Side-chain replacements in a minibinder against a Sphingomonas edaphi DUF4440 protein

An arginine on one of the target's strands was the landmark of this site, lying against a binder tryptophan and hydrogen bonding to its backbone. The target was a DUF4440 domain-containing protein from Sphingomonas edaphi, possibly just one domain of it, and the binder was a helical, 63-residue minibinder. Nobody measured binding here; the structures and outcomes all came from a predictive model.

Target sequence: MFRYYLAVGAFWLASGLNTPVLAAPPSETDRRALEQLAADNDAAWNAKDVATIASQYADAGSVRVSPQSPVIVGRQPVTGFFNEAFSRRRGTHRHITNLDHIELISPDMAFADAAVRVEREEPDGTWVLVRTFRSVTIAVREGLAWKLRAVRAIPL

Starting binder: MITAEELEKKMSPEEKEDYKEWMGGLLEYAKKQSPEAYEKAFKHNYKQFLKMKKFENDKNFKI

Predicted starting complex, target first:
Amino acid sequence: MFRYYLAVGAFWLASGLNTPVLAAPPSETDRRALEQLAADNDAAWNAKDVATIASQYADAGSVRVSPQSPVIVGRQPVTGFFNEAFSRRRGTHRHITNLDHIELISPDMAFADAAVRVEREEPDGTWVLVRTFRSVTIAVREGLAWKLRAVRAIPL
Amino acid sequence: MITAEELEKKMSPEEKEDYKEWMGGLLEYAKKQSPEAYEKAFKHNYKQFLKMKKFENDKNFKI
Repeated sequence: MFRYYLAVGAFWLASGLNTPVLAAPPSETDRRALEQLAADNDAAWNAKDVATIASQYADAGSVRVSPQSPVIVGRQPVTGFFNEAFSRRRGTHRHITNLDHIELISPDMAFADAAVRVEREEPDGTWVLVRTFRSVTIAVREGLAWKLRAVRAIPL
Repeated sequence: MITAEELEKKMSPEEKEDYKEWMGGLLEYAKKQSPEAYEKAFKHNYKQFLKMKKFENDKNFKI
């Protein structure tokens, strides 16, 4: 003798609403990742770590450091630029990035603008200001990581 | 509100070439993302490009 129970499945009809994906500030995850990218870039710059700097740029990443300089395009030319710049550095310096405009303009592309200070350590252990500027930065997602696609240093 | 296309039409041939170089391929990248990303990238960066051009001949300015 067999007893069979019939289970009737209910279909749930979900009405999809078209919701703008990026009408709000960046997610906490993206904000933290972009702030971490800036912090890691500062640390690599401070340590003269060219390999780490290069890894932080997208394949087609680019940088322009002053109004009188060309735009340097591509990870390899950018690597060469930082290698030369770090080889000429004298004394102990720190690069301090304060992100003040983070905005996703697509799922894989963001503004990450900042105020930047460069300071030099004096023999007495105090730090003096050497330069300030604005970094106009666009980051892109390559795989799971945010990378620097365009870094433009602009006078205040 | 003025669009990226309208801004580009007002640019001289020299300014278009300078801006394209300054963008370093970013406009083409942004266009592949979406029309909205293209508009935002163009307008935000063009504002910054104009600021940079203001300082191009300032021999005393360095970053």

That arginine was the target's Arg152, and its partner was the binder's Trp22. Binder helices 3 and 4 covered neighbouring strands, and the tail reached the target loops around Pro67 and Pro155. Each mutant was built on the working design, meaning the best so far, and compared with it.

Applied to the starting binder, E21D/A37D was predicted to be highly detrimental to binding. Position 21, in helix 2, only grazed the target's Val71 before and after. In helix 4, Ala37 sat lightly against the target's Ile105 and Ser106, and Asp37 also brushed Met109, while the binder's Gln33 lost its hydrogen bond to Ser106. A carboxylate beside these mostly nonpolar residues may have been costly, but the two replacements were not separated. Both were dropped.

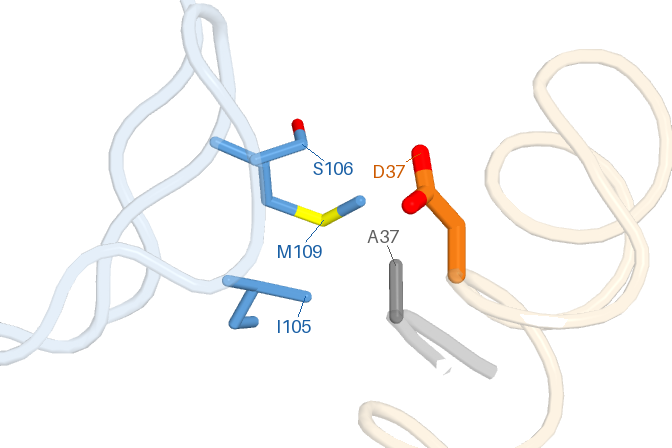
A37D near target Ile105, Ser106 and Met109, with the old side chain gray, the new one orange and target residues blue. In every panel, a dashed line is a polar contact in that particular model; only those that persist from model to model count as bonds in the text.

The predicted effect of M52L on binding was negative. Met52, in helix 4, had lain against the target's Arg64, Pro67 and Ile154, whereas leucine reached only Pro67. The binder's Phe55 also lost its backbone hydrogen bond to target Gln68. Methionine's longer, unbranched chain probably spanned this gap better, and it was retained.

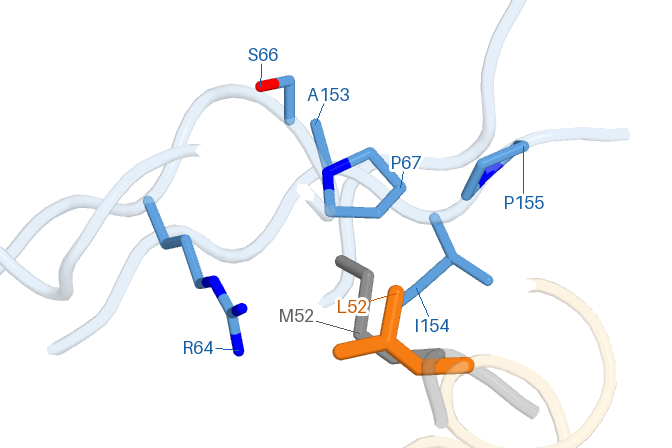
M52L among target residues including Arg64, Pro67 and Ile154.

For the F61Q/K62R mutant, predicted affinity was similar to the working design's. In the binder's tail loop, glutamine gave up the contact Phe61 had made with target Pro155, and position 62 had no lasting partner as lysine or arginine. The backbone hydrogen bonds from binder Phe55 to target Gln68 and binder Ile63 to target Arg131 also went, suggesting neither was essential. The pair was not kept.

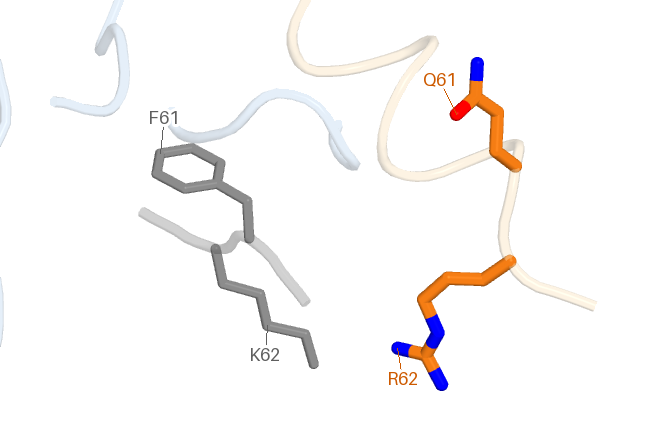
F61Q/K62R, with the old binder laid onto the new pose and no target residue close enough to draw.

With K40I, modelled binding came out weaker than for the working design. Lys40, in helix 4, had formed a salt bridge with target Glu103 while resting against Ile105. Isoleucine kept Ile105 and added the target's Leu22, Ala23 and Phe111, but could not pair with the acid. The extra nonpolar contact apparently did not repay the lost salt bridge, so lysine stayed.

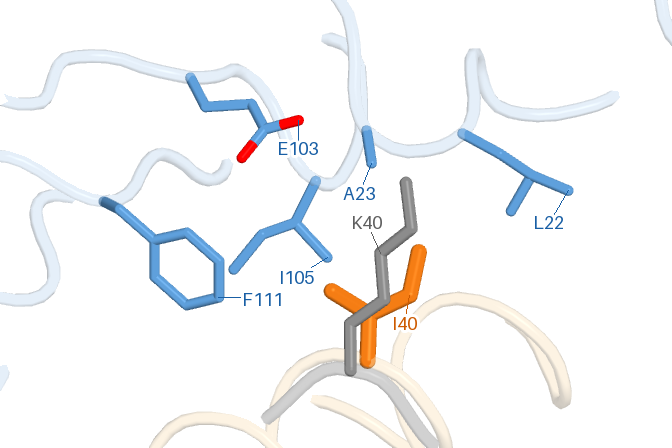
K40I with target Leu22, Ala23, Glu103, Ile105 and Phe111.

In simulations of the complex, E21I/L26K bound far less favorably than the working design and was discarded. The model could not place this mutant reliably, leaving no new contacts to interpret. Glu21 had been marginal, while Leu26, in helix 3, had nestled against the target's Met109 and Ile138. Putting a charge on that greasy patch was a plausible cause, though L26K was not tried alone.

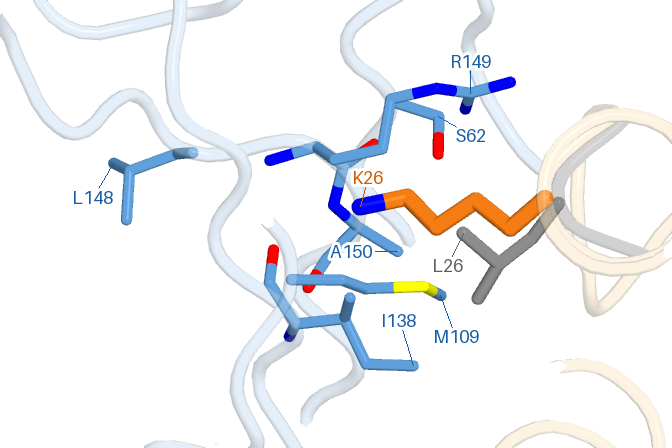
L26K laid onto the earlier design's pose, near target residues including Met109, Ile138 and Arg149.

F55Y was predicted to be neutral for binding and was not adopted. Late in helix 4, tyrosine touched the target's Pro67 and Pro155 and kept the backbone hydrogen bond to Gln68, just as phenylalanine had. Binder Lys51 gained a hydrogen bond to the backbone of target Leu156, while binder Glu56 lost its salt bridge with target Arg64. The added hydroxyl seemed to matter little.

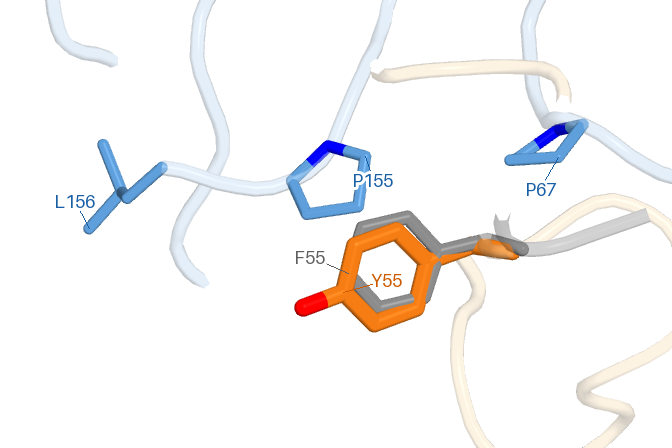
F55Y beside target Pro67, Pro155 and Leu156.

Q48L had a negative effect on computed binding, so glutamine stayed. Both side chains, midway along helix 4, lay against the target's Val136 and Ile154. Binder Lys51 gained and Glu56 lost the same bonds as in the neutral F55Y mutant, so the contacts did not explain the drop.

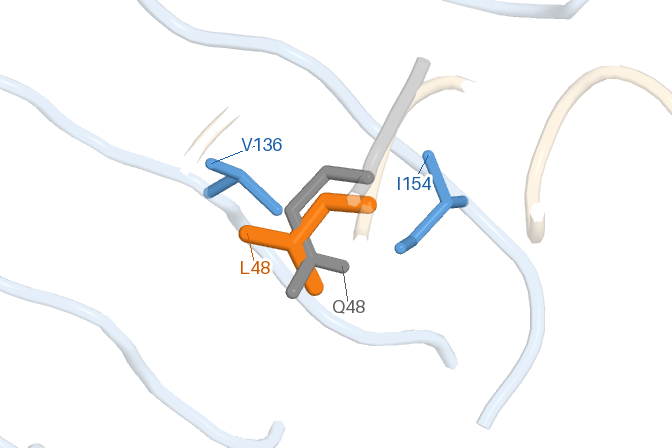
Q48L against target Val136 and Ile154.

The W22K mutant had a far lower predicted affinity than the working design, and no dependable binding arrangement emerged for it. Trp22, in helix 2, had lain against the target's Arg64 and Arg152. Arginines pair well with aromatic rings, so lysine probably both removed a good packing surface and brought like charges together. It was rejected.

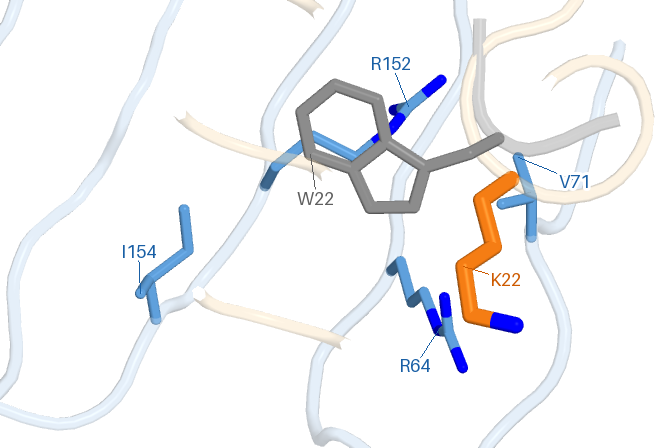
W22K laid onto the earlier design's pose, with target Arg64, Val71, Arg152 and Ile154.

With K62R alone, predicted binding was about equal to the working design's. Neither residue at this tail position engaged the target consistently, so exchanging one positive charge for another presumably changed little. Lysine remained.

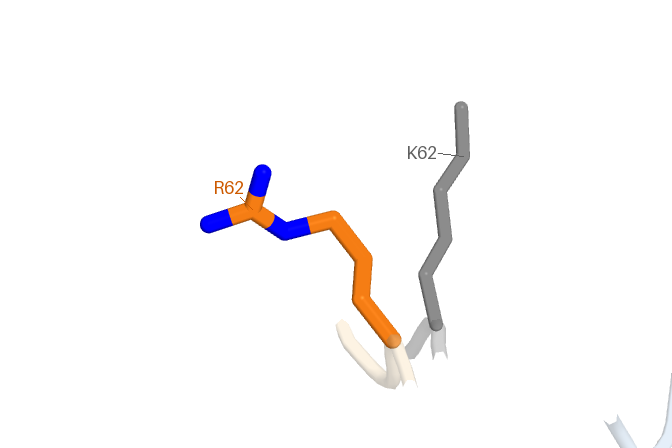
K62R, with no target residue near enough to draw.

In simulation, A37Y bound much less favorably than the working design and was set aside. The small Ala37 had only skimmed the target's Ile105 and Ser106, and with tyrosine the model found no convincing complex. Taken with the aspartate mutant, this suggested a tight spot with little room beyond a methyl group.

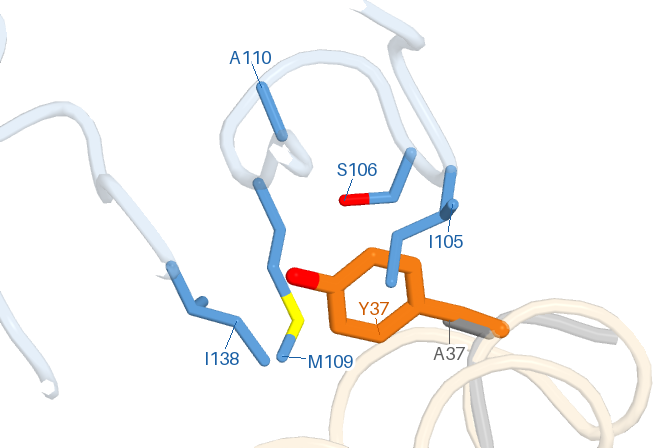
A37Y laid onto the earlier design's pose, near target residues including Ile105, Ser106 and Met109.

G25W/Q33H was predicted to be detrimental to binding. Gly25, in the loop before helix 3, had hydrogen bonded through its backbone to target Arg149; tryptophan instead pressed against the target's Met109, Ile138, Arg149 and Ala150. His33, in helix 3, touched target Ser106 without glutamine's hydrogen bond. The binder shifted, and its Gly24 also lost a backbone bond to Arg149. The bulky ring may have displaced the loop, but neither replacement was isolated or kept.

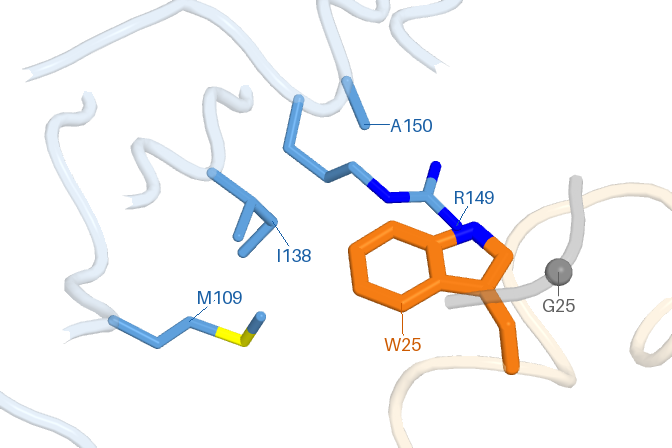
G25W with target Met109, Ile138, Arg149 and Ala150.

The modelled effect of Q33L/A41G was neutral. Leu33 traded the hydrogen bond to target Ser106 for packing against Ile105 and Ser106, and position 41, in helix 4, stayed in only faint contact near target Phe111. Elsewhere, binder Glu21 gained a backbone bond to target Arg152 as binder Gly25 lost its bond to Arg149. Gains and losses may have cancelled, and the working design was unchanged.

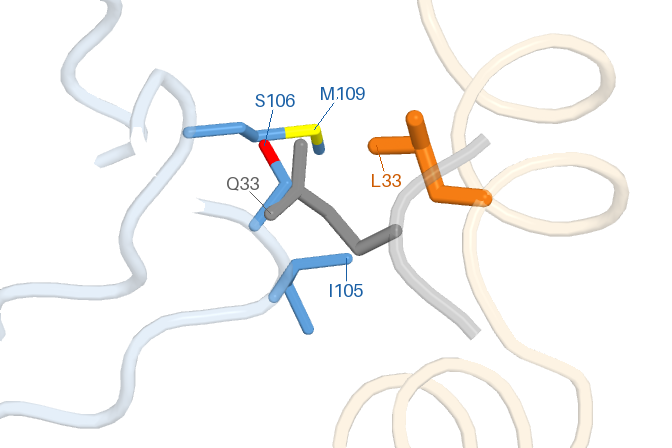
Q33L near target Ile105, Ser106 and Met109, with the old binder laid onto the new pose.

For H44F, predicted affinity was much lower than the working design's. His44, in helix 4, had rested against target Phe111 and hydrogen bonded to Asp113. Phenylalanine kept Phe111 and added Val136, but its ring had no hydrogen-bonding group. Leaving the aspartate next to a nonpolar ring without its partner was the likely cost, so histidine stayed.

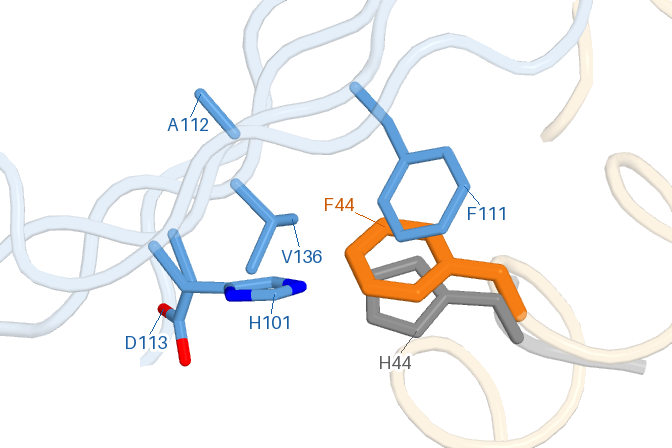
H44F with target residues including Phe111, Asp113 and Val136.

With W22F/F55H, computed binding came out stronger than for the working design. Phe22 kept tryptophan's packing and backbone bond with target Arg152, but left Arg64 and touched Ile154. His55 preserved phenylalanine's contacts with the target's Pro67, Pro155 and Gln68. Binder Glu36 picked up target Leu22, while binder Ile63 shed some packing. The smaller ring at 22 may have fitted better, but neither replacement could be credited alone. This mutant became the working design.

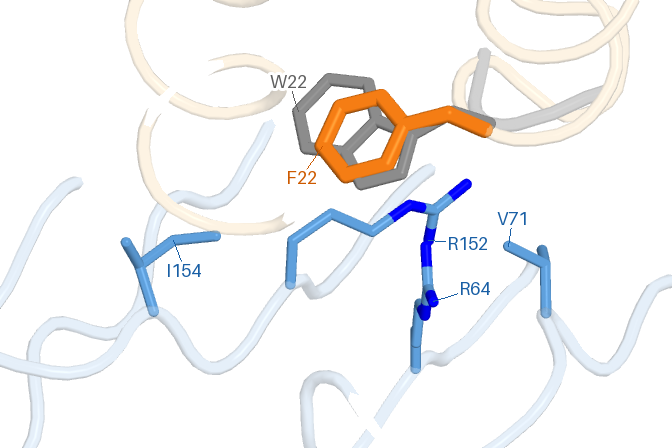
W22F among target Arg64, Val71, Arg152 and Ile154.

In simulations, adding N45F gave more favorable binding than the new working design. Asn45, in helix 4, had hardly reached the target's Val136 and Ile138, whereas phenylalanine settled against both and against Arg152. The binder's Met23 gained a backbone hydrogen bond to Arg152, and its Gly24 lost the one to Arg149. The ring seemed to fill an underused hydrophobic space, and it was carried forward.

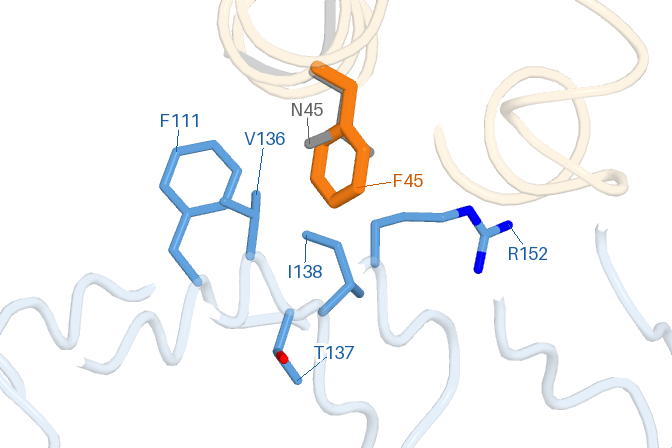
N45F with target residues including Val136, Ile138 and Arg152.

Applied to this updated binder, F22Y was predicted to be detrimental. Tyrosine kept the packing and backbone bond with target Arg152 and reached Arg64, as tryptophan once had. No contact was lost to explain the result, although the hydroxyl may have been awkward to accommodate. Phe22 stayed.

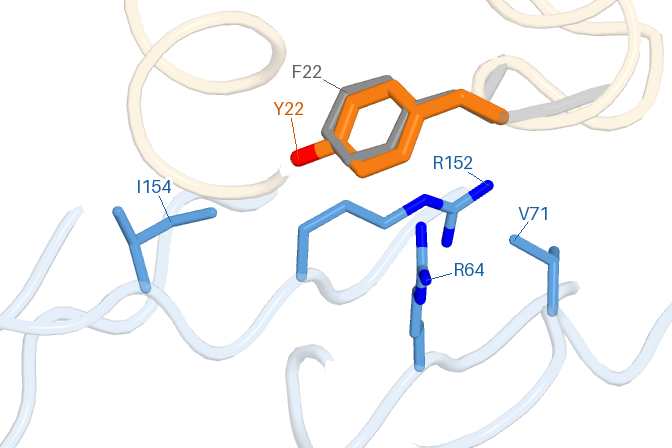
F22Y with target Arg64, Val71, Arg152 and Ile154.

The predicted effect of H55N was neutral, and histidine was retained. Asparagine still touched the target's Pro67 and Pro155 and made the backbone bond to Gln68. Position 55 therefore appeared not to need a ring at all.

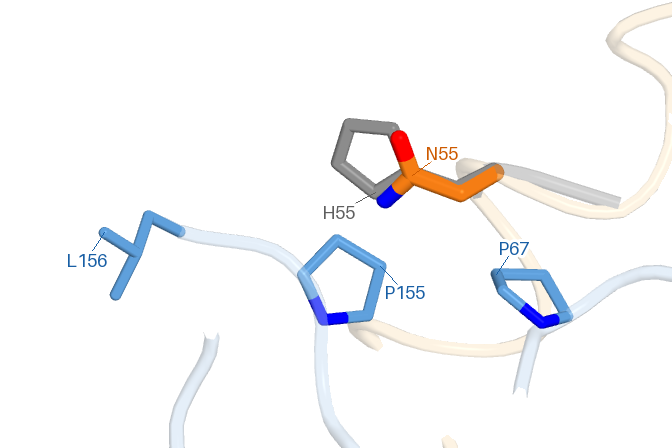
H55N beside target Pro67, Pro155 and Leu156.

The D58G mutant was similar to the working design in predicted affinity and was not taken up. Asp58, in the loop after helix 4, had made a backbone hydrogen bond to target Gln68, which glycine merely brushed. That bond seemed to contribute little.

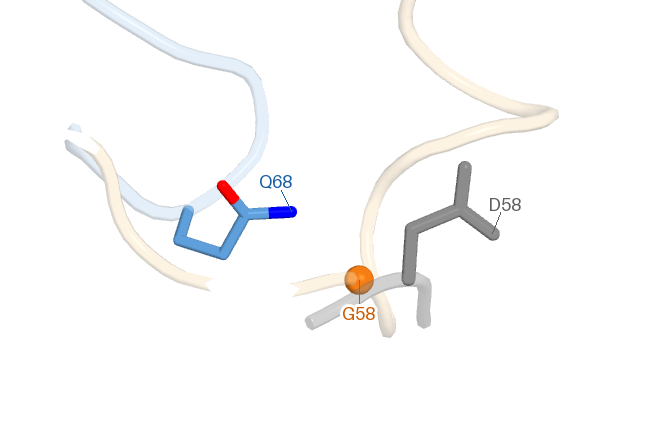
D58G next to target Gln68.

The best design overall was W22F/N45F/F55H. It was predicted to bind far better than the starting binder, and the model was confident in its interface.

Final binder: MITAEELEKKMSPEEKEDYKEFMGGLLEYAKKQSPEAYEKAFKHFYKQFLKMKKHENDKNFKI

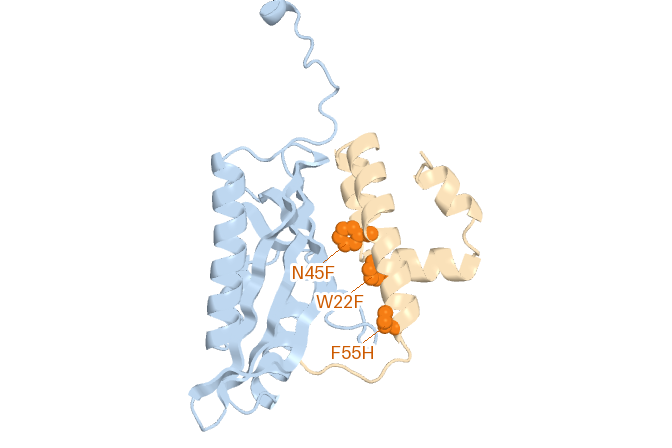
The final complex, with the target pale blue, the binder pale orange and side chains that differ from the start as orange spheres.

The predictions favored aromatic rings around the target's Arg152. At binder position 22 that meant phenylalanine over tyrosine, and tryptophan well over lysine. At 45 it meant phenylalanine covering the target's Val136 and Ile138. They also favored polar partners for the target's acids, with binder His44 at Asp113 and Lys40 at Glu103; hydrophobic replacements there fared worse despite touching more of the target. Methionine at 52 and glutamine at 48 were each preferred to leucine, and position 37 did best as a small alanine.

On weaker evidence from paired replacements, the model favored leucine at binder position 26 against the target's Met109 and Ile138, and glycine at 25 beside Arg149. Binder positions 55, 58, 61 and 62 tolerated what was tried. The changes it disfavored put positive charge beside the target's arginines, crowded position 37, or traded a polar bond to a target acid for extra nonpolar contact.